Engineer: The target is mitochondrial 5-demethoxyubiquinone hydroxylase: MAIHNNFPRALYKTRPLLSPPNAWRSPFSNVSRRLTTSERTRHSVECSPRKPKWGSLTPEQQDYISAAIRVNQAGELGAVLIYAAQTPIVVKQHPELRPLMQHMYDQEVGHLSTFNDLITKHRIRPTTMYPLWQVLATGLGWATAIMGKEAAMACTEAVETEIGTHYNEQVEEVIKIIQGWEQEGYEAGTEILEFLQTLRRIRDEELQYLDHAVEHDAKNAPLHDLLTAFVRTSCRGAIFVSQRV

The starting nanobody, numbered sequentially along its chain, is: QVQLVESGGGLVQAGGSLRLSCAASERTFSIYGMGWFRQAPGKEREFVAAINLRDGSTDYADSVKGRFTISRDNNKNTISLQMNSLKPEDTAVYYCAATEADILTRLAYAYDHWGQGTQVTVSS

In silico complex, binder last:
Amino acid sequence: MAIHNNFPRALYKTRPLLSPPNAWRSPFSNVSRRLTTSERTRHSVECSPRKPKWGSLTPEQQDYISAAIRVNQAGELGAVLIYAAQTPIVVKQHPELRPLMQHMYDQEVGHLSTFNDLITKHRIRPTTMYPLWQVLATGLGWATAIMGKEAAMACTEAVETEIGTHYNEQVEEVIKIIQGWEQEGYEAGTEILEFLQTLRRIRDEELQYLDHAVEHDAKNAPLHDLLTAFVRTSCRGAIFVSQRV
Amino acid sequence: QVQLVESGGGLVQAGGSLRLSCAASERTFSIYGMGWFRQAPGKEREFVAAINLRDGSTDYADSVKGRFTISRDNNKNTISLQMNSLKPEDTAVYYCAATEADILTRLAYAYDHWGQGTQVTVSS
């Protein structure tokens, strides 16, 4: 009856989907590597064929993670479009910012590719508001860049603050899922742990952008508090809608 | 990057006390959780104690409960571990760990930032 090893661990023999250079590995943390290693070592004598994995998520947990991936993809597209709109305007007036703007753009393209792959792999629908978000993100990028480099950086600060907070909330929820499995005596499967590592990496890369925005005088933007409040509120609204549609 | 700086390790006789400290560097996002793990030679890293910096709640491994006390400084991102009634079994490298997730947990997976470790040796 159960003569096949039906769990798809053999289908994922290759390295994790998200192995970009140095993106997750900080000089202060080997936790991601040790967590993976400790998981496999600790269960060397396991007789059960079952480790909780993506398929073992409850319907509520699957709905949460599907919505999170959907929102993350839309948010990364928005960031790509914001930077694409801002870059030619900002760099024309401030050529010294070209390496920073290019770096931010390239990392957001990488993040977008990551979530596009996850959407395809797990057959998650993108938000139905996708074309609207494209127009609004591009318009925001142009408007803030025309207002000057300080406004462009304030937009970056506000967007990355909301995106980083959102990723951190997702990290918390994934950790709670794993904690529940460990409390029941199960050891989390590799796929969920890789997803956790992916969320942490991208969150930490968003924090790096926030530090850059502060370094480049985002707080000196005209009407900084008002612009920041508008952008953050708009981001929260977009996230709320994207989670549902 | 979050950097964790541990201090206070050393050699102490059984029954003695040590106090470890750990400070995390400030960042744009707050550190919400910190804790201590230890690893004896030839053994797996094990949980010692954790504290939620937002609300002050704590959790302790059964092997240290009643002997060790984790506490926070009112300044953000600094914790201490007061270790009393030390036993030779407590000999290990003690690692400070931090997380930006607002949770209190024993799981090493939950901690994204780790210190270099400080040696605690308890002689008989």

Analyst: All structures and outcomes here are computed predictions of the interface, not measurements.

Engineer: What does L107I do in the binder's CDR3?

Analyst: It ranks level with the parent sequence, so Leu107 stays. Leucine packs against the target's Ile178, Gln179 and Glu182. Isoleucine, equally hydrophobic but branched nearer the backbone, keeps the latter two in a shifted pose.

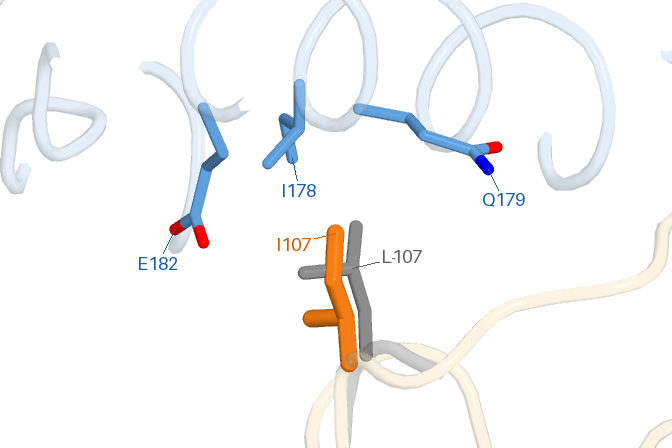
L107I beside target Ile178, Gln179 and Glu182, with the old side chain gray, the new one orange and target residues blue. These views use one predicted model apiece and draw its polar contacts as dashes; the text counts only contacts that most of the models share.

Engineer: And I103P, in the same loop?

Analyst: It is predicted to destabilize the complex severely, and is dropped. Ile103 rests on the target's Ile175, whereas the mutant has no reliable docked arrangement. Proline restricts the backbone and removes an amide hydrogen, which may distort the loop.

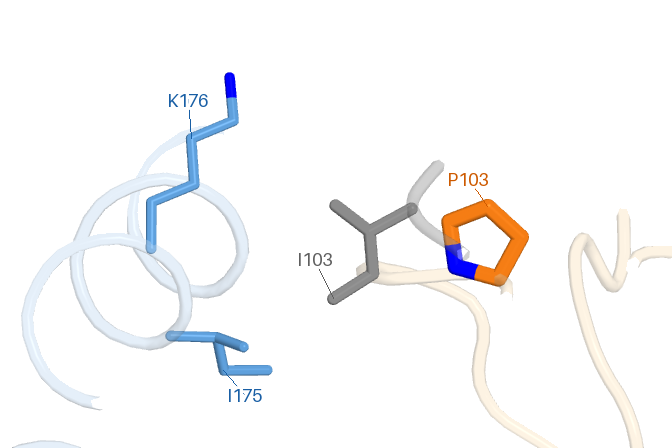
I103P near target Ile175 and Lys176.

Engineer: How does Y109V fare, further along CDR3?

Analyst: It ranks higher and becomes the parent sequence. Tyr109 packs against the target's Ile178 and Leu193, and its backbone hydrogen-bonds to target Arg200. Valine keeps only that bond, and the binder repositions. Lost packing doesn't explain a gain, but a compact side chain may let the loop settle better.

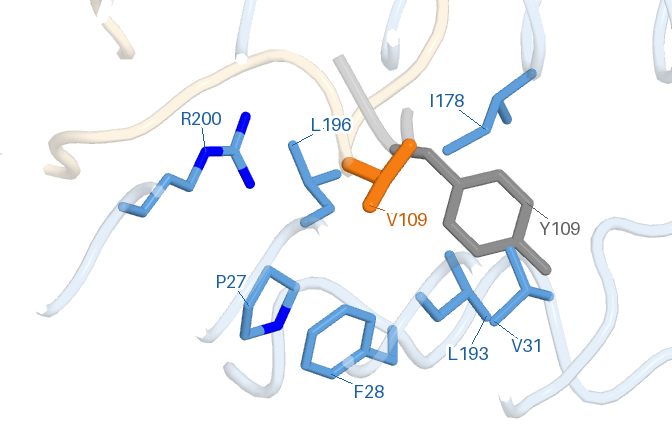
Y109V with target residues including Ile178, Leu193, Leu196 and Arg200.

Engineer: What about Y111F, two residues on?

Analyst: The ranking is essentially unchanged, so Tyr111 remains. The pose moves, but either ring only grazes the target's Arg200, suggesting that the hydroxyl contributes little.

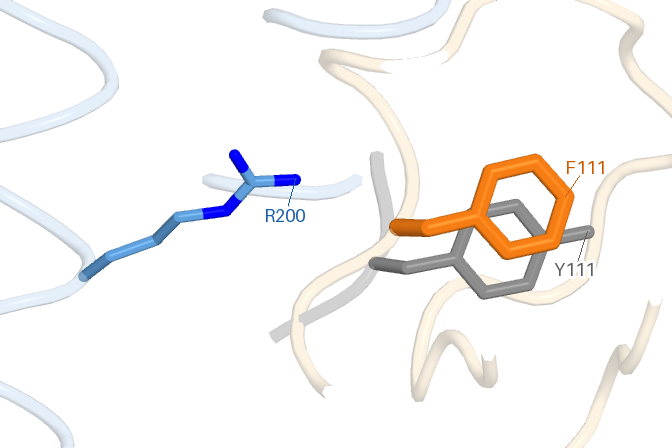
Y111F next to target Arg200.

Engineer: What happens with T99N/D102N/A108E, all in CDR3?

Analyst: The calculation disfavors this mutant, and it is set aside. Asp102's faint contact with the target's Glu172 disappears as the pose shifts, while binder positions 99 and 108 make no lasting contact before or after. That hardly accounts for the decline, and no single change can be blamed.

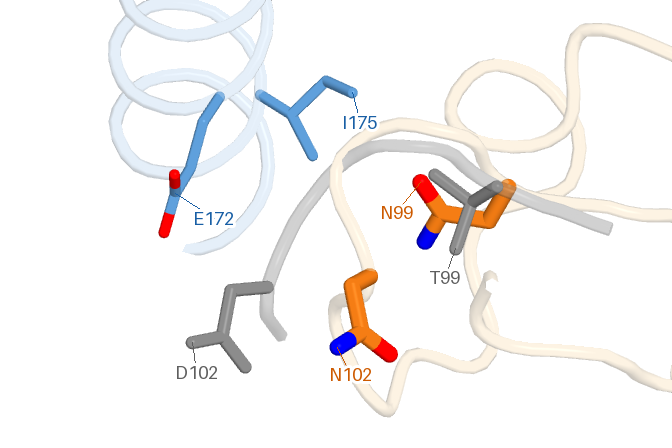
D102N and T99N with target Glu172 and Ile175.

Engineer: Back at binder position 107, what does L107Y do?

Analyst: It is predicted to weaken binding, so leucine stays. Tyrosine keeps the target's Gln179 and Glu182 but loses Ile178 in an altered pose. Isoleucine lost that contact without penalty, so the ring's bulk or polar tip is a likelier cause.

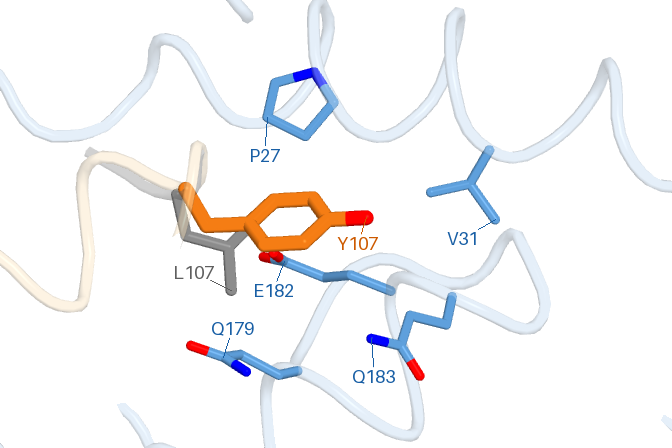
L107Y near target Gln179, Glu182 and Gln183, with the old binder laid onto the new pose.

Engineer: And A108E by itself?

Analyst: It ranks alongside the parent sequence and isn't adopted. Neither alanine nor glutamate engages the target consistently. The earlier triple mutant therefore probably suffered from T99N, D102N or the combination.

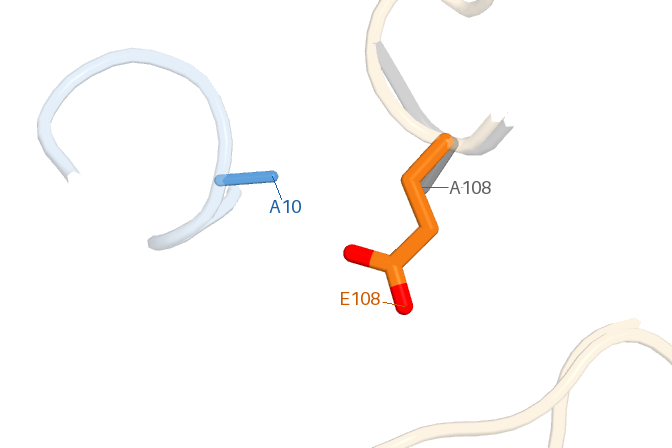
A108E with target Ala10, the old binder laid onto the new pose.

Engineer: How about L107Q?

Analyst: The calculation strongly disfavors it, and Leu107 is retained. The binder shifts, and of leucine's three target partners, glutamine keeps only Glu182. Its size is similar but its tip is polar, which suggests that this spot wants hydrophobic packing. Even the target's glutamine and glutamate offer nonpolar carbon stems to lean on.

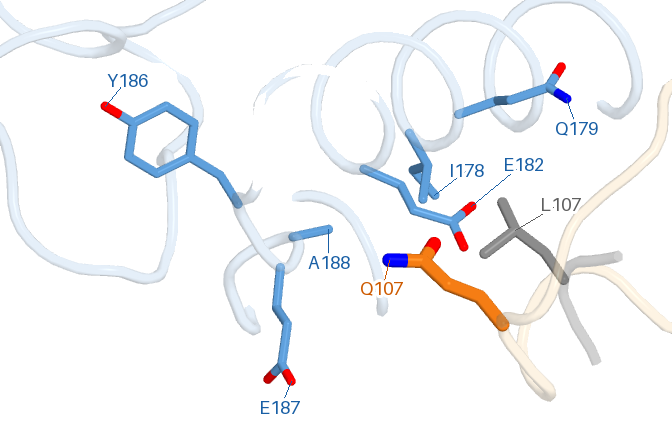
L107Q with target residues including Ile178, Gln179 and Glu182.

Engineer: What comes of D102Y/L107R/Y111V in CDR3?

Analyst: It ranks far lower and is discarded. No dependable pose emerges to compare with Leu107's packing, or with the light touches of Asp102 and Tyr111 on the target's Glu172 and Arg200. Arginine at 107 is a plausible suspect, given the glutamine result, but it isn't isolated here.

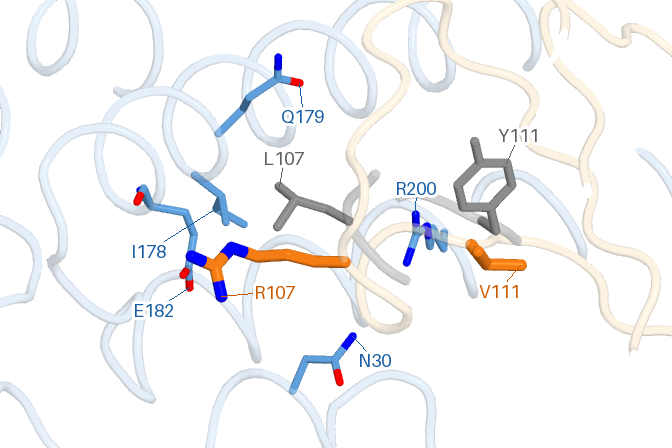
L107R and Y111V with target Ile178, Gln179, Glu182 and Arg200, the mutant laid onto the parent's pose.

Engineer: What does the CDR3 charge reversal E100R do?

Analyst: It is predicted to strengthen binding and joins Val109 in the parent sequence. Glu100 forms a salt bridge with the target's Arg203. In a shifted pose, arginine instead pairs with target Asp204 and packs along Arg203 and Leu207, while the backbone hydrogen bond to target Asn168 persists. The extra packing and new pairing may outweigh having two positive charges close together.

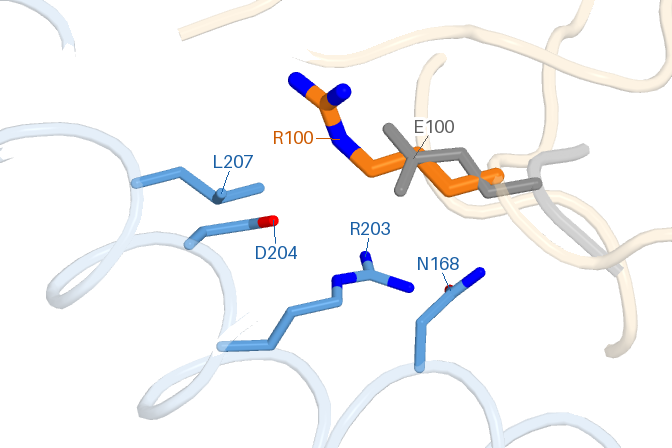
E100R among target Asn168, Arg203, Asp204 and Leu207.

Engineer: Over in CDR1, what about F29Y?

Analyst: The calculation shows no real preference, so Phe29 stays. Phenylalanine lies against the target's Gly164, Thr165, Asn168 and Leu207. With the added hydroxyl, the pose changes and only Leu207 remains. The contacts don't reveal why that costs so little.

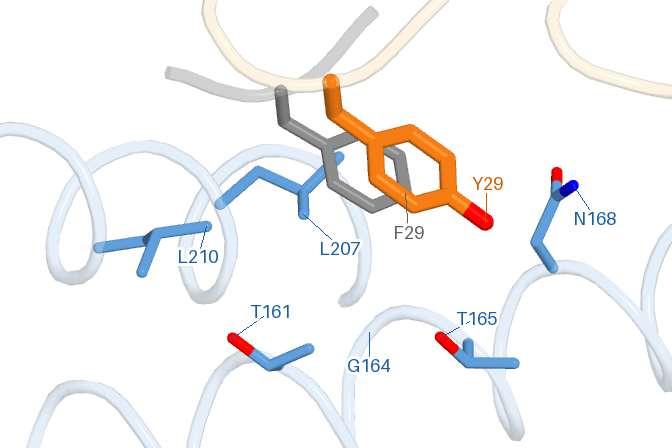
F29Y with target residues including Gly164, Thr165, Asn168 and Leu207.

Engineer: How does I103V/A110G/H113Y do, spread along CDR3?

Analyst: It is predicted to stabilize the complex, and all three changes enter the parent sequence. As the binder resettles, residue 103 moves from the target's Ile175 to Lys176. Ala110 packs on target Ile175 and makes a backbone hydrogen bond to Arg200, whereas glycine only brushes both. His113 scarcely reaches target Asp204, but tyrosine packs against it and forms a hydrogen bond. That could help, though the credit belongs to the set.

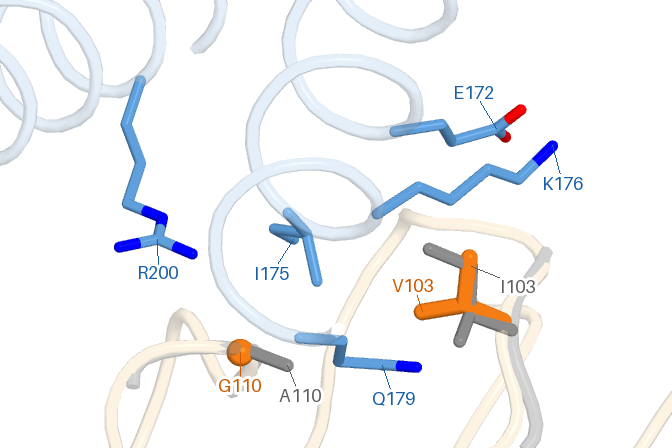
I103V and A110G with target Glu172, Ile175, Lys176, Gln179 and Arg200.

Engineer: And R100L/A101V/V103I, in the same loop?

Analyst: It ranks about even, leaving the parent sequence as it is. In a shifted pose, Leu100 retains the backbone bond to target Asn168 and the packing on Arg203, but loses Leu207 and the Asp204 salt bridge. Val101 adds target Val171 to its Glu172 contact, and Ile103 adds target Glu172 and Ile175 to Lys176.

Elsewhere, binder Arg27 gains a salt bridge with target Asp211, and Val109 reaches target Ile178. Binder Phe29 leaves target Gly164, and Asp102 loses its backbone bond to target Glu172. Gains and losses may cancel, so the salt bridge at 100 seems dispensable in this company.

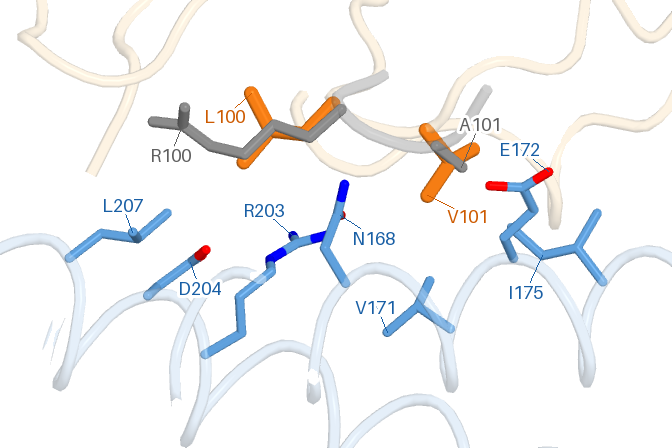
R100L and A101V with target residues including Asn168, Val171, Glu172, Arg203 and Asp204.

Engineer: What if V103I/V109Y/Y113H restores three starting residues?

Analyst: That ranks lower and isn't kept. The pose shifts, Ile103 trades the target's Lys176 for Ile175, and Tyr109 regains target Ile178 and Leu193 while keeping its backbone bond to Arg200. His113 gives up tyrosine's hydrogen bond and packing with target Asp204. This agrees with the earlier preference for valine at 109, without separating the three effects.

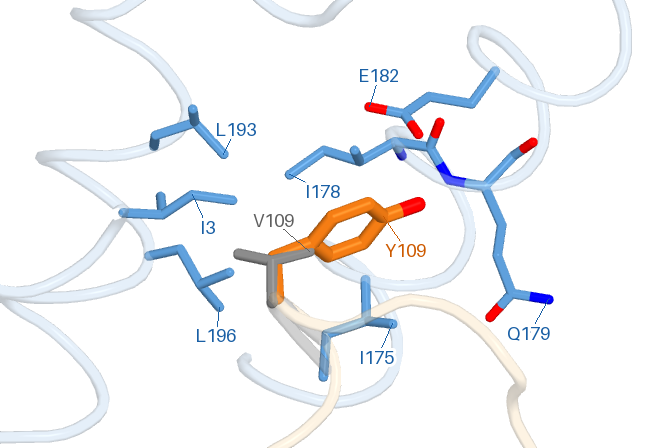
V109Y with target residues including Ile175, Ile178, Leu193 and Leu196.

Engineer: What about R27D/D112N/Y113G, spanning CDR1 and CDR3?

Analyst: It is predicted to weaken binding greatly, and the parent sequence stands. The mutant has no trustworthy pose. Asparagine lacks the charge behind Asp112's salt bridges to the target's Arg200 and Arg203, and glycine removes the side chain that meets target Asp204. Binder Arg27 only skims target Asp211, but an aspartate there could repel it. Any of these may contribute.

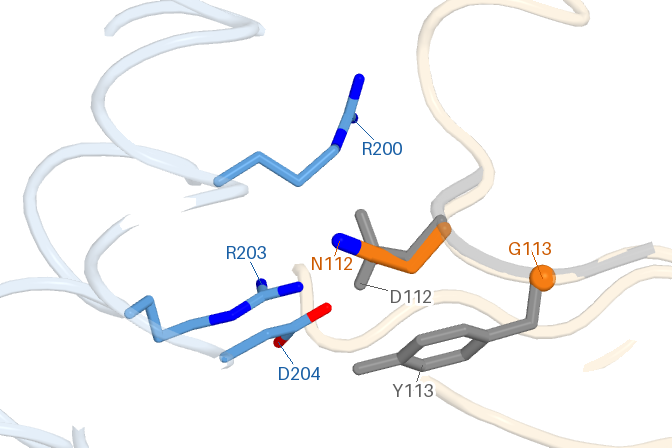
D112N and Y113G with target Arg200, Arg203 and Asp204, the mutant laid onto the parent's pose.

Engineer: How does V109P fare in CDR3?

Analyst: Its ranking is little changed, so Val109 stays. Proline keeps the backbone bond to the target's Arg200, presumably through its carbonyl, and adds packing on Leu193. In the adjusted pose, binder Val103 gains target Ile175, while Thr105 loses its hydrogen bond to target Gln179. Proline thus appears tolerated here, unlike at 103.

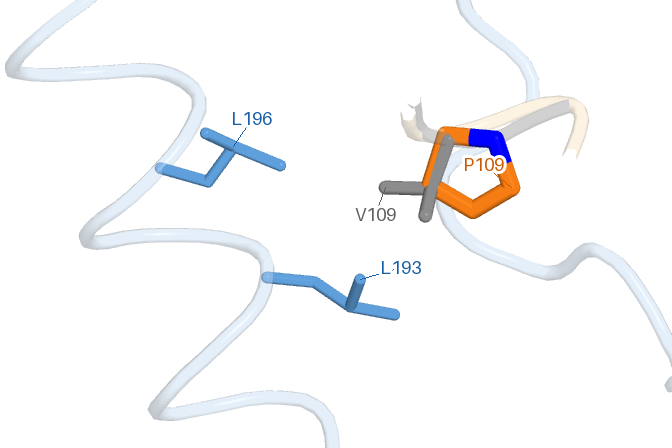
V109P near target Leu193 and Leu196, with the old binder laid onto the new pose.

Engineer: Which design ranks highest overall?

Analyst: The one carrying E100R/I103V/Y109V/A110G/H113Y. It ranks far above the start, with moderate confidence in its predicted interface. Its sequence is: QVQLVESGGGLVQAGGSLRLSCAASERTFSIYGMGWFRQAPGKEREFVAAINLRDGSTDYADSVKGRFTISRDNNKNTISLQMNSLKPEDTAVYYCAATRADVLTRLAVGYDYWGQGTQVTVSS

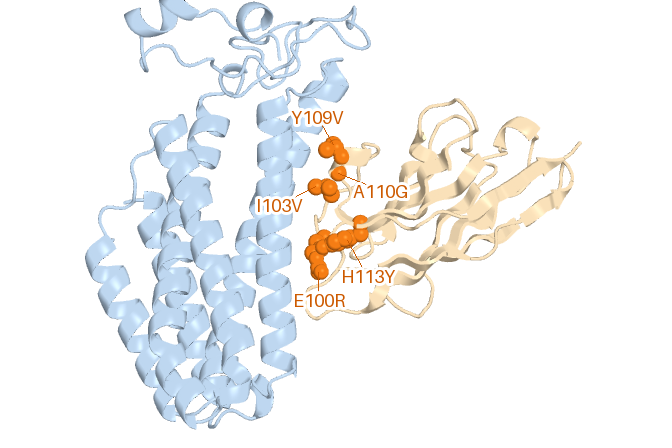
The final complex, with the target pale blue, the binder pale orange and side chains that differ from the start as orange spheres.

Engineer: So what does this target want from a binder?

Analyst: The predictions favor a binder that covers its helical surface mainly with CDR3. Position 107 needs an aliphatic side chain, leucine or isoleucine, by the target's Gln179 and Glu182. Position 109 suits compact valine or proline, with its backbone bonded to target Arg200. Arginine beats glutamate at 100, beside target Asp204 and Leu207.

The best model also has binder Asp112 paired with target Arg200 and Arg203, and Tyr113 bonded to target Asp204, though neither is changed in isolation. Binder residues 101 to 103 follow the target's Glu172 and Lys176, and Thr105 bonds to target Gln179. In CDR1, Thr28 hydrogen-bonds to target Asp211, and either phenylalanine or tyrosine at 29 covers target Leu207.

The calculation argues against proline at binder position 103, glutamine or tyrosine at 107, tyrosine at 109, and stripping the charge at 112 and the ring at 113 while making 27 acidic.